Mutations in a minibinder directed at a PqqD family protein

The target was a PqqD family protein from Ornithinimicrobium cryptoxanthini.

Target sequence: MTTRYQRPDHLGLIEMDGEADTWPSAYLAILPAGPIHTLDPTGYLIWCTAVDVGEETEVIAEVCVITGETAGHIGADVTAFLGELVRMGLLKAGPES

Starting binder sequence: QKDDEEDEKIFQSIIRVALYIASELEQGDESAEEAIEQLFEQAEELFRKLKKTPESKKLLKMLDKIFDKVEKKAKKKTKKTKKKSKLSLKQQQ

Predicted starting complex, target first:
């Protein structure tokens, strides 16, 4: 059983350039009045991957490929962060069986 | 004169305006163009109050990127002297 993620409705997003060869950071908010959230490069990478591949285990795998980390070391942290993104309203989690 | 706390509030206000511009740009209808123009005016006014720092310079680069996207959409409509002048005002960073 895995969680699927989608970009929520009314999400405003702007990228902020990072250092050379780094992933950008981002500002996000549910518009018009939601709080502004800042995602650092790692957090924004996880968010982008979640929206792009949608499935939690694939998100962990893709993040590992991009960062060079192993699932054994970061998998639980990635899963926890995805949960935080859902709780903040920056991702929708679908109850896929 | 307020210090860094006031500057942070101004910075956050510009971010919110930029987020709204990006959202309106995705919608793409005719009323979006007028709303986006007013939002850029708000952002420009706020930016004039902001201290010049490396962080505010990054913010300006981000606004320039959004501005370029808006300019491309505006070119599909009739260019007017007034709209051209408004875009030129955006360039006075």
């Amino acid at each position: 059983m895995t969680t699927r993620y989608q970009r929520p409705d009314h999400l405003g997003l702007i990228e902020m350039d990072g250092e050379a060869d780094t992933w950008p950071s981002a500002y996000l908010a549910i518009l018009p009045a939601g709080p502004i959230h800042t995602l650092d490069p790692t957090g924004y990478l996880i968010w982008c991957t979640a929206v792009d591949v949608g499935e939690e285990t694939e998100v962990i795998a893709e993040v590992c490929v991009i960062t060079g980390e192993t699932a054994g070391h970061i998998g639980a942290d990635v899963t926890a962060f995805l949960g935080e993104l859902v709780r903040m309203g920056l991702l929708k989690a679908g109850p896929e069986s | 004169q307020k210090d860094d706390e006031e500057d942070e509030k101004i910075f956050q206000s510009i971010i919110r305006v930029a987020l709204y511009i990006a959202s309106e740009l995705e919608q793409g209808d005719e009323s979006a163009e007028e709303a986006i123009e007013q939002l850029f005016e708000q952002a420009e006014e706020l930016f004039r109050k902001l201290k010049k720092t490396p962080e505010s310079k990054k913010l300006l680069k981000m606004l320039d990127k959004i501005f370029d996207k808006v300019e491309k959409k505006a070119k599909k409509k009739t260019k007017k002297t007034k709209k051209k002048s408004k875009l030129s005002l955006k360039q006075q960073q």

All structures and outcomes described here were predicted by computation, and none was measured.

The first mutant of the binder carried leucine in place of Ile15 and isoleucine in place of Ser23, both in helix 1. Ile15 had rested against target Ile14, Tyr27 and Ile36, while Ser23 grazed target Leu31. The mutant was predicted to engage the target less strongly than the parent sequence did. Ile23 reached target His10, Leu11, Gly12 and Leu31, but Leu15 lost target Ile14. Leucine may have fitted less well, although either mutation could have been responsible.

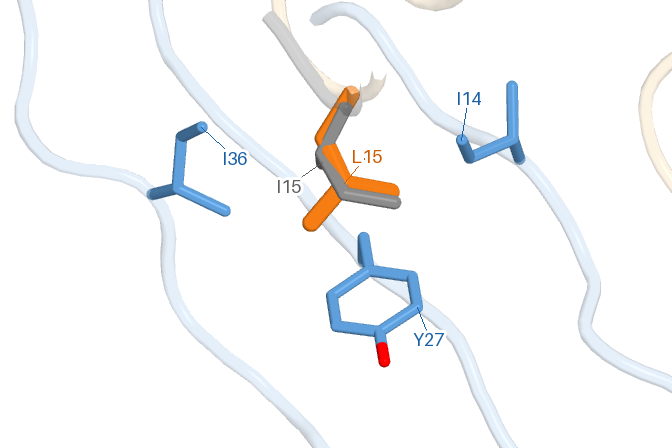
Leucine in place of Ile15 beside target Ile14, Tyr27 and Ile36, with the old side chain gray, the new one orange and target residues blue. The close-ups each come from a single predicted structure, whose polar contacts are dashed; some don't hold up in repeat predictions, and the text doesn't count them.

Aspartate was tried in place of Glu26, a helix 1 residue that formed a salt bridge with target Arg7. Relative to the parent sequence, this left the predicted association essentially unaltered, and it was not kept. The shorter aspartate scarcely reached Arg7, suggesting that the bridge contributed little.

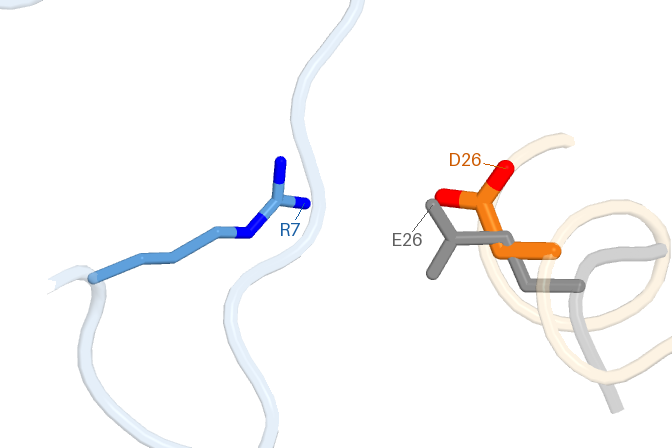
Aspartate in place of Glu26, near target Arg7.

Valine in place of Arg16 was paired with glutamine in place of Ala18. Arg16 had hydrogen-bonded to the backbone of target Pro32 and Gly34 and lain against target Ile36; Ala18 touched target Ile14. The pair yielded a far looser predicted binder. No reliable bound arrangement emerged, so lost hydrogen bonds and crowding by glutamine remained only possible causes.

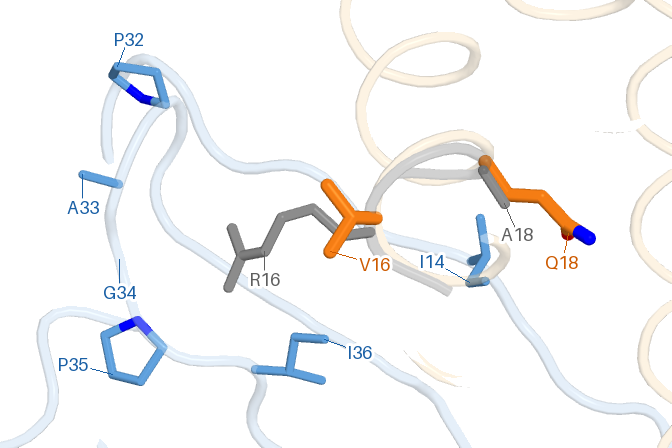
Valine in place of Arg16 and glutamine in place of Ala18, with target Ile14 and Pro32 through Ile36.

The next mutant had isoleucine in place of Phe11, which brushed target Tyr27, and glutamate in place of Ile15, which met target Ile14, Tyr27 and Ile36. Its modelled engagement was weaker than that of the parent sequence. Ile11 made no lasting contact, and Glu15 retained only target Tyr27. A charge was probably unwelcome on this hydrophobic surface.

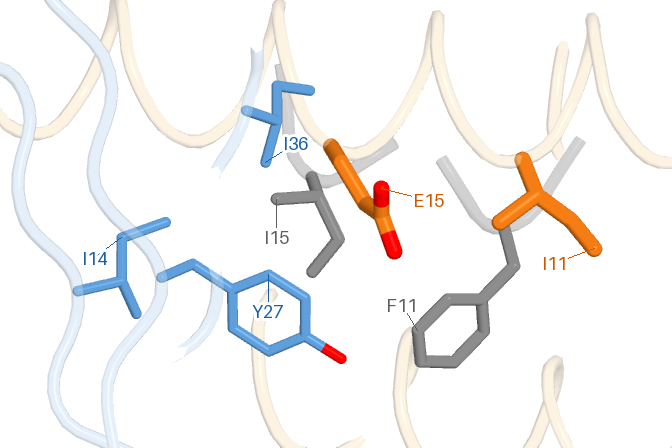
Glutamate in place of Ile15 and isoleucine in place of Phe11, with target Ile14, Tyr27 and Ile36.

In helix 3, glutamate was put in place of Lys58, which skimmed target Met16 and Asp17. The computed association hardly changed, and the parent sequence stood. Glu58 skimmed only Met16, apparently too peripheral for its charge to matter.

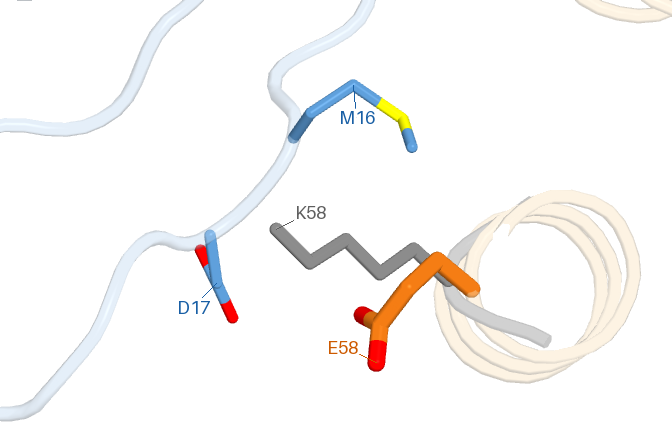
Glutamate in place of Lys58, near target Met16 and Asp17.

Histidine in place of Arg16 came with alanine in place of Leu19. Arg16 had held the target loop around Pro32, and Leu19 had covered target strand residues Gly12, Leu13, Ile14 and Leu28. The result was a much looser binder in the prediction. His16 kept the hydrogen bond to target Pro32 but not that to Gly34, and Ala19 reached only target Gly12 and Ile14. Both losses plausibly contributed.

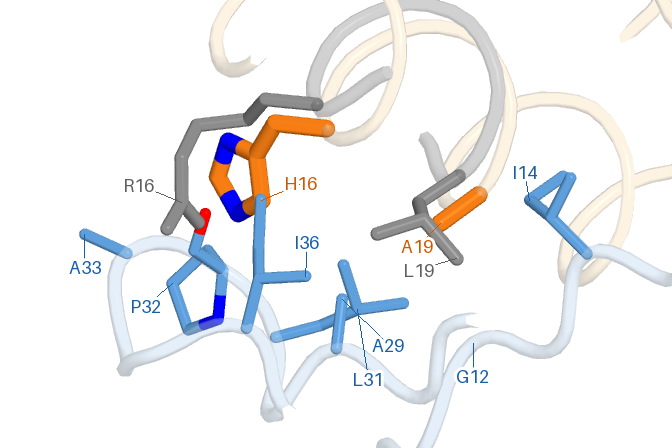
Histidine in place of Arg16 and alanine in place of Leu19, with target Gly12, Ile14, Pro32 and Ile36.

Another mutant had tyrosine in place of the loop-binding Arg16 and aspartate in place of Glu55, a helix 3 residue without steady target contact. It was expected to bind less strongly than the parent sequence. Tyr16 still met target Ile36 and bonded to Gly34, but not to Pro32. A single hydroxyl probably could not replace arginine's several hydrogen-bond donors.

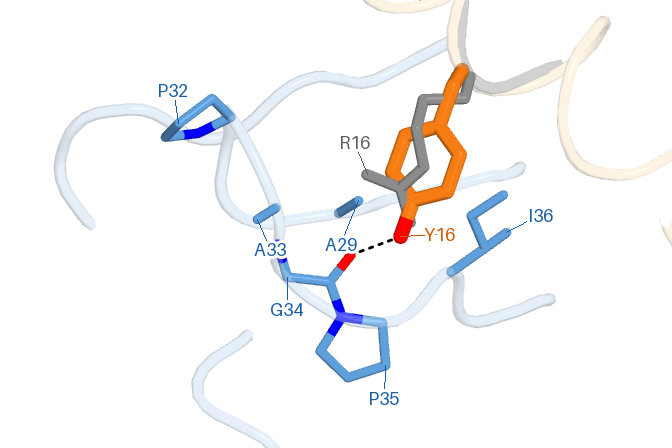
Tyrosine in place of Arg16, with target Ala29 and Pro32 through Ile36.

Glutamate in place of Arg16, at the same target loop, was combined with arginine in place of Ile66, which lightly touched target Ile14 from helix 3. These mutations greatly weakened the predicted association. The binder could not be placed with confidence, but glutamate cannot ordinarily donate hydrogen bonds to backbone carbonyls, which may have been part of the cause.

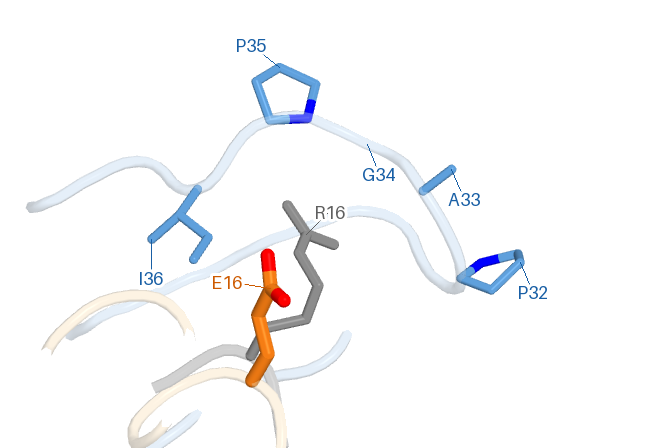
Glutamate in place of Arg16, laid onto the pose of the parent sequence, with target Pro32 through Ile36.

Threonine was then put in place of Tyr20, which leaned on target Leu31 and Pro32 from helix 1, and alanine in place of Gln92, a loop residue with no stable contact. This gave a tighter predicted binder, which became the parent sequence. Thr20 only grazed target Leu31; binder Leu19 gained target Tyr27, while binder Ile15 lost target Ile14. These contacts did not explain the gain.

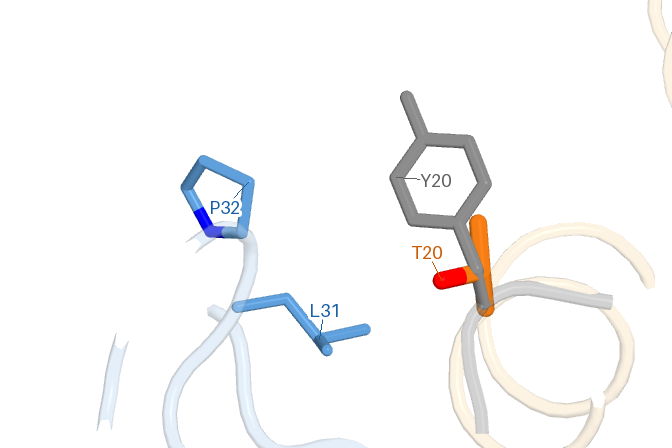
Threonine in place of Tyr20, beside target Leu31 and Pro32.

Methionine in place of Arg16, glutamine in place of Glu26 and asparagine in place of Lys65 were introduced together. Arg16 had bonded to the target loop, while Glu26 and Lys65 formed salt bridges with target Arg7 and Asp17, respectively. The mutant was modelled as engaging less strongly than the parent sequence. Met16 lay against target Ala29 and Ile36 without hydrogen bonds, and both bridges vanished. Nonpolar contact apparently could not offset the combined polar losses.

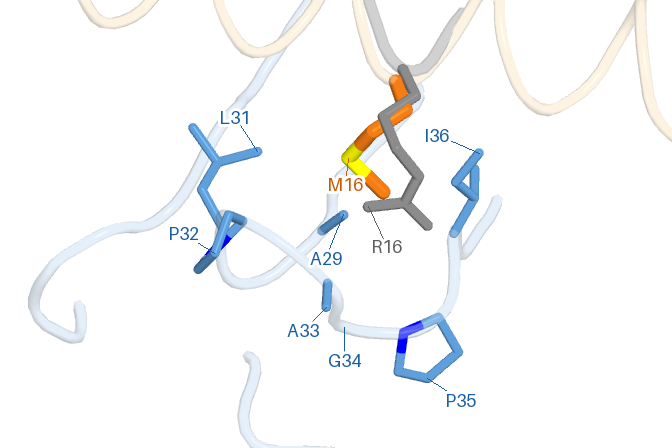
Methionine in place of Arg16, with target Ala29, Pro32, Gly34 and Ile36.

Helix 1 next received serine in place of Ala18, isoleucine in place of Leu19 and tyrosine in place of Ser23. Ala18 and Ser23 had just reached target Ile14 and Leu31, respectively, while Leu19 covered target Gly12 through Ile14, Tyr27 and Leu28. The mutations strengthened the predicted association, and all were carried forward. Ser18 settled against target Ile14, and Ile19 added target Leu31. Tyr23 hydrogen-bonded to target His10 and spread over His10, Leu11, Gly12 and Leu31. Broader coverage was the likely benefit, though no single mutation could be credited.

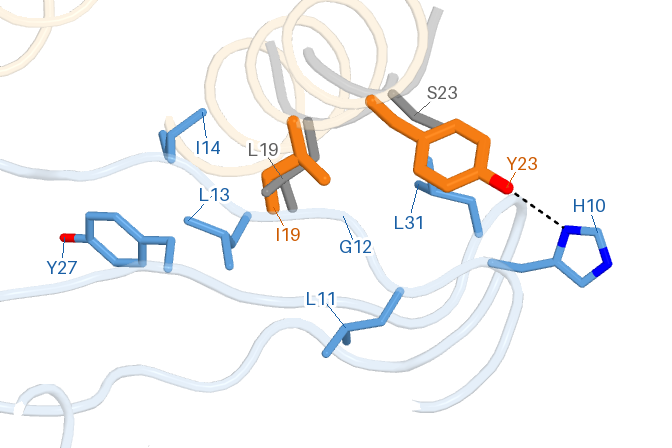
Isoleucine in place of Leu19 and tyrosine in place of Ser23, with target His10 through Ile14, Tyr27 and Leu31.

Leucine in place of Ile19, which spanned the target strands and Leu31, was accompanied by alanine in place of Lys73 in helix 3 and glycine in place of Thr78 in a loop, neither in steady contact. The predicted binder was roughly equivalent to the parent sequence, which was retained. Leu19 lost target Leu31, and binder Tyr23 lost target Leu11 and Gly12, seemingly at little net cost.

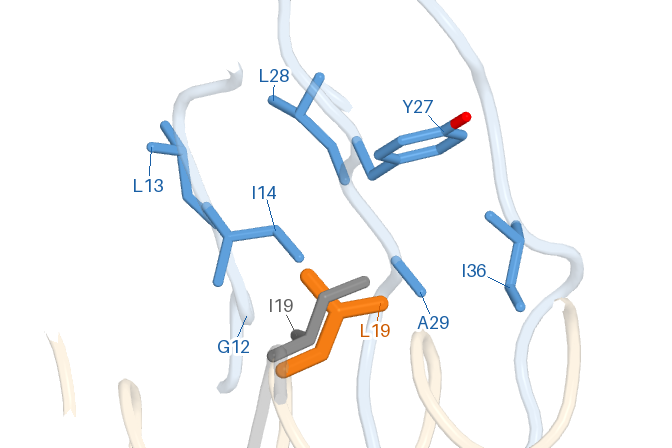
Leucine in place of Ile19, with target Gly12 through Ile14, Tyr27 and Leu28.

Leucine in place of the strand-covering Ile19 was also combined with lysine in place of Glu8, a helix 1 residue without lasting contact, and glutamate in place of Lys58, which brushed target Met16. The computed engagement was weaker than that of the parent sequence. Leu19 exchanged target Leu31 for Ile36, and binder Ser18 and Tyr23 lost contacts while helix 3 gained some. Because Leu19 and Glu58 had each been tolerated before, the cause remained unclear.

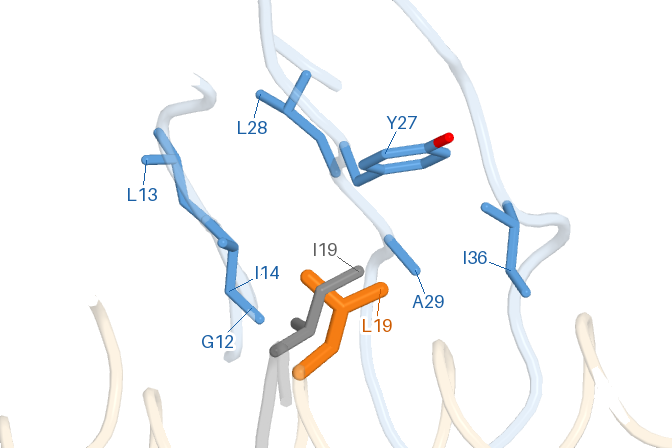
Leucine in place of Ile19, with target Ile14, Tyr27, Leu28 and Ile36.

Leucine in place of Arg16 came with methionine in place of Leu59 and arginine in place of Lys65. The old residues had, respectively, bonded to the target loop, grazed target Met16 and paired with target Asp17. The modelled association weakened relative to the parent sequence. Arg65 preserved the salt bridge, Met59 made no steady contact, and Leu16 merely skimmed the loop, again suggesting that the backbone hydrogen bonds mattered.

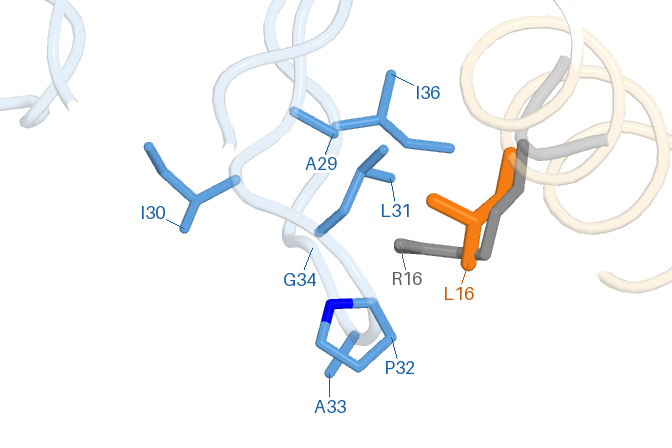
Leucine in place of Arg16, with target Ala29 through Gly34 and Ile36.

Tyrosine was put in place of Gln12, which rested on target Ile36 from helix 1. This single mutation yielded a tighter predicted binder and a new parent sequence. Tyr12 met both Tyr27 and Ile36 of the target, its ring probably covering that hydrophobic patch better than a polar amide had.

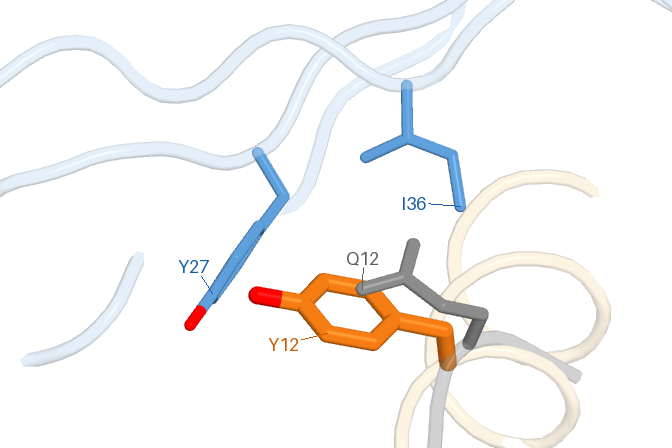
Tyrosine in place of Gln12, beside target Tyr27 and Ile36.

Glutamine in place of Tyr12 was combined with leucine in place of Ile19 and glutamine in place of Lys65. The old residues had met, respectively, target Tyr27 and Ile36, the target strands, and target Asp17. The mutant was predicted to engage far less strongly than the parent sequence. Gln12 hardly reached target Ile36, Leu19 traded target Leu31 for Ile36, and Gln65 offered Asp17 a hydrogen bond instead of a salt bridge. Losing the ring probably accounted for part of the decline, and the other mutations may have added to it.

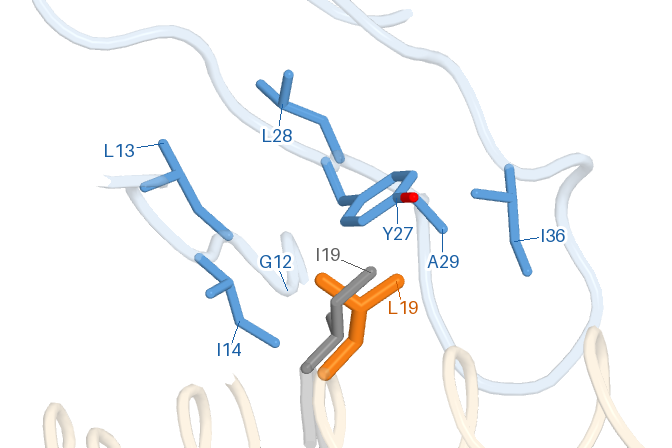
Leucine in place of Ile19, with target Gly12 through Ile14, Tyr27 and Ile36.

The best design carried Tyr12, Ser18, Ile19, Thr20, Tyr23 and Ala92, and was predicted to bind far better than the starting binder, with a confidently modelled interface.

Final binder sequence: QKDDEEDEKIFYSIIRVSITIAYELEQGDESAEEAIEQLFEQAEELFRKLKKTPESKKLLKMLDKIFDKVEKKAKKKTKKTKKKSKLSLKQAQ

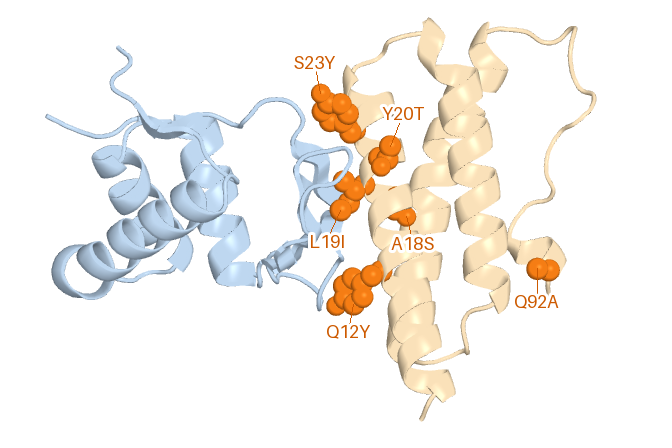
The final complex, with the target pale blue, the binder pale orange and side chains that differ from the start as orange spheres.

The predictions favored an interface carried mainly by binder helix 1. Position 16 was best served by arginine, which bonded to the backbone of target Pro32 and Gly34; every mutant lacking it fared worse, although each also carried other mutations. Around it, the favored side chains were tyrosine at 12 and isoleucine at 15, over target Tyr27 and Ile36, and a large aliphatic residue at 19, across the target strands. Tyrosine at 23, reaching target His10 through Gly12, and small residues at 18 and 20 were favored as parts of combinations.

In helix 3, the best design kept Met62 against target Ile14 and Met16, and a positive charge at 65 opposite target Asp17. Binder positions 26 and 58 each tolerated a single mutation. The predictions argued against replacing Arg16 and, less certainly because the mutations came in pairs, against a charge at 15 or a very small side chain at 19.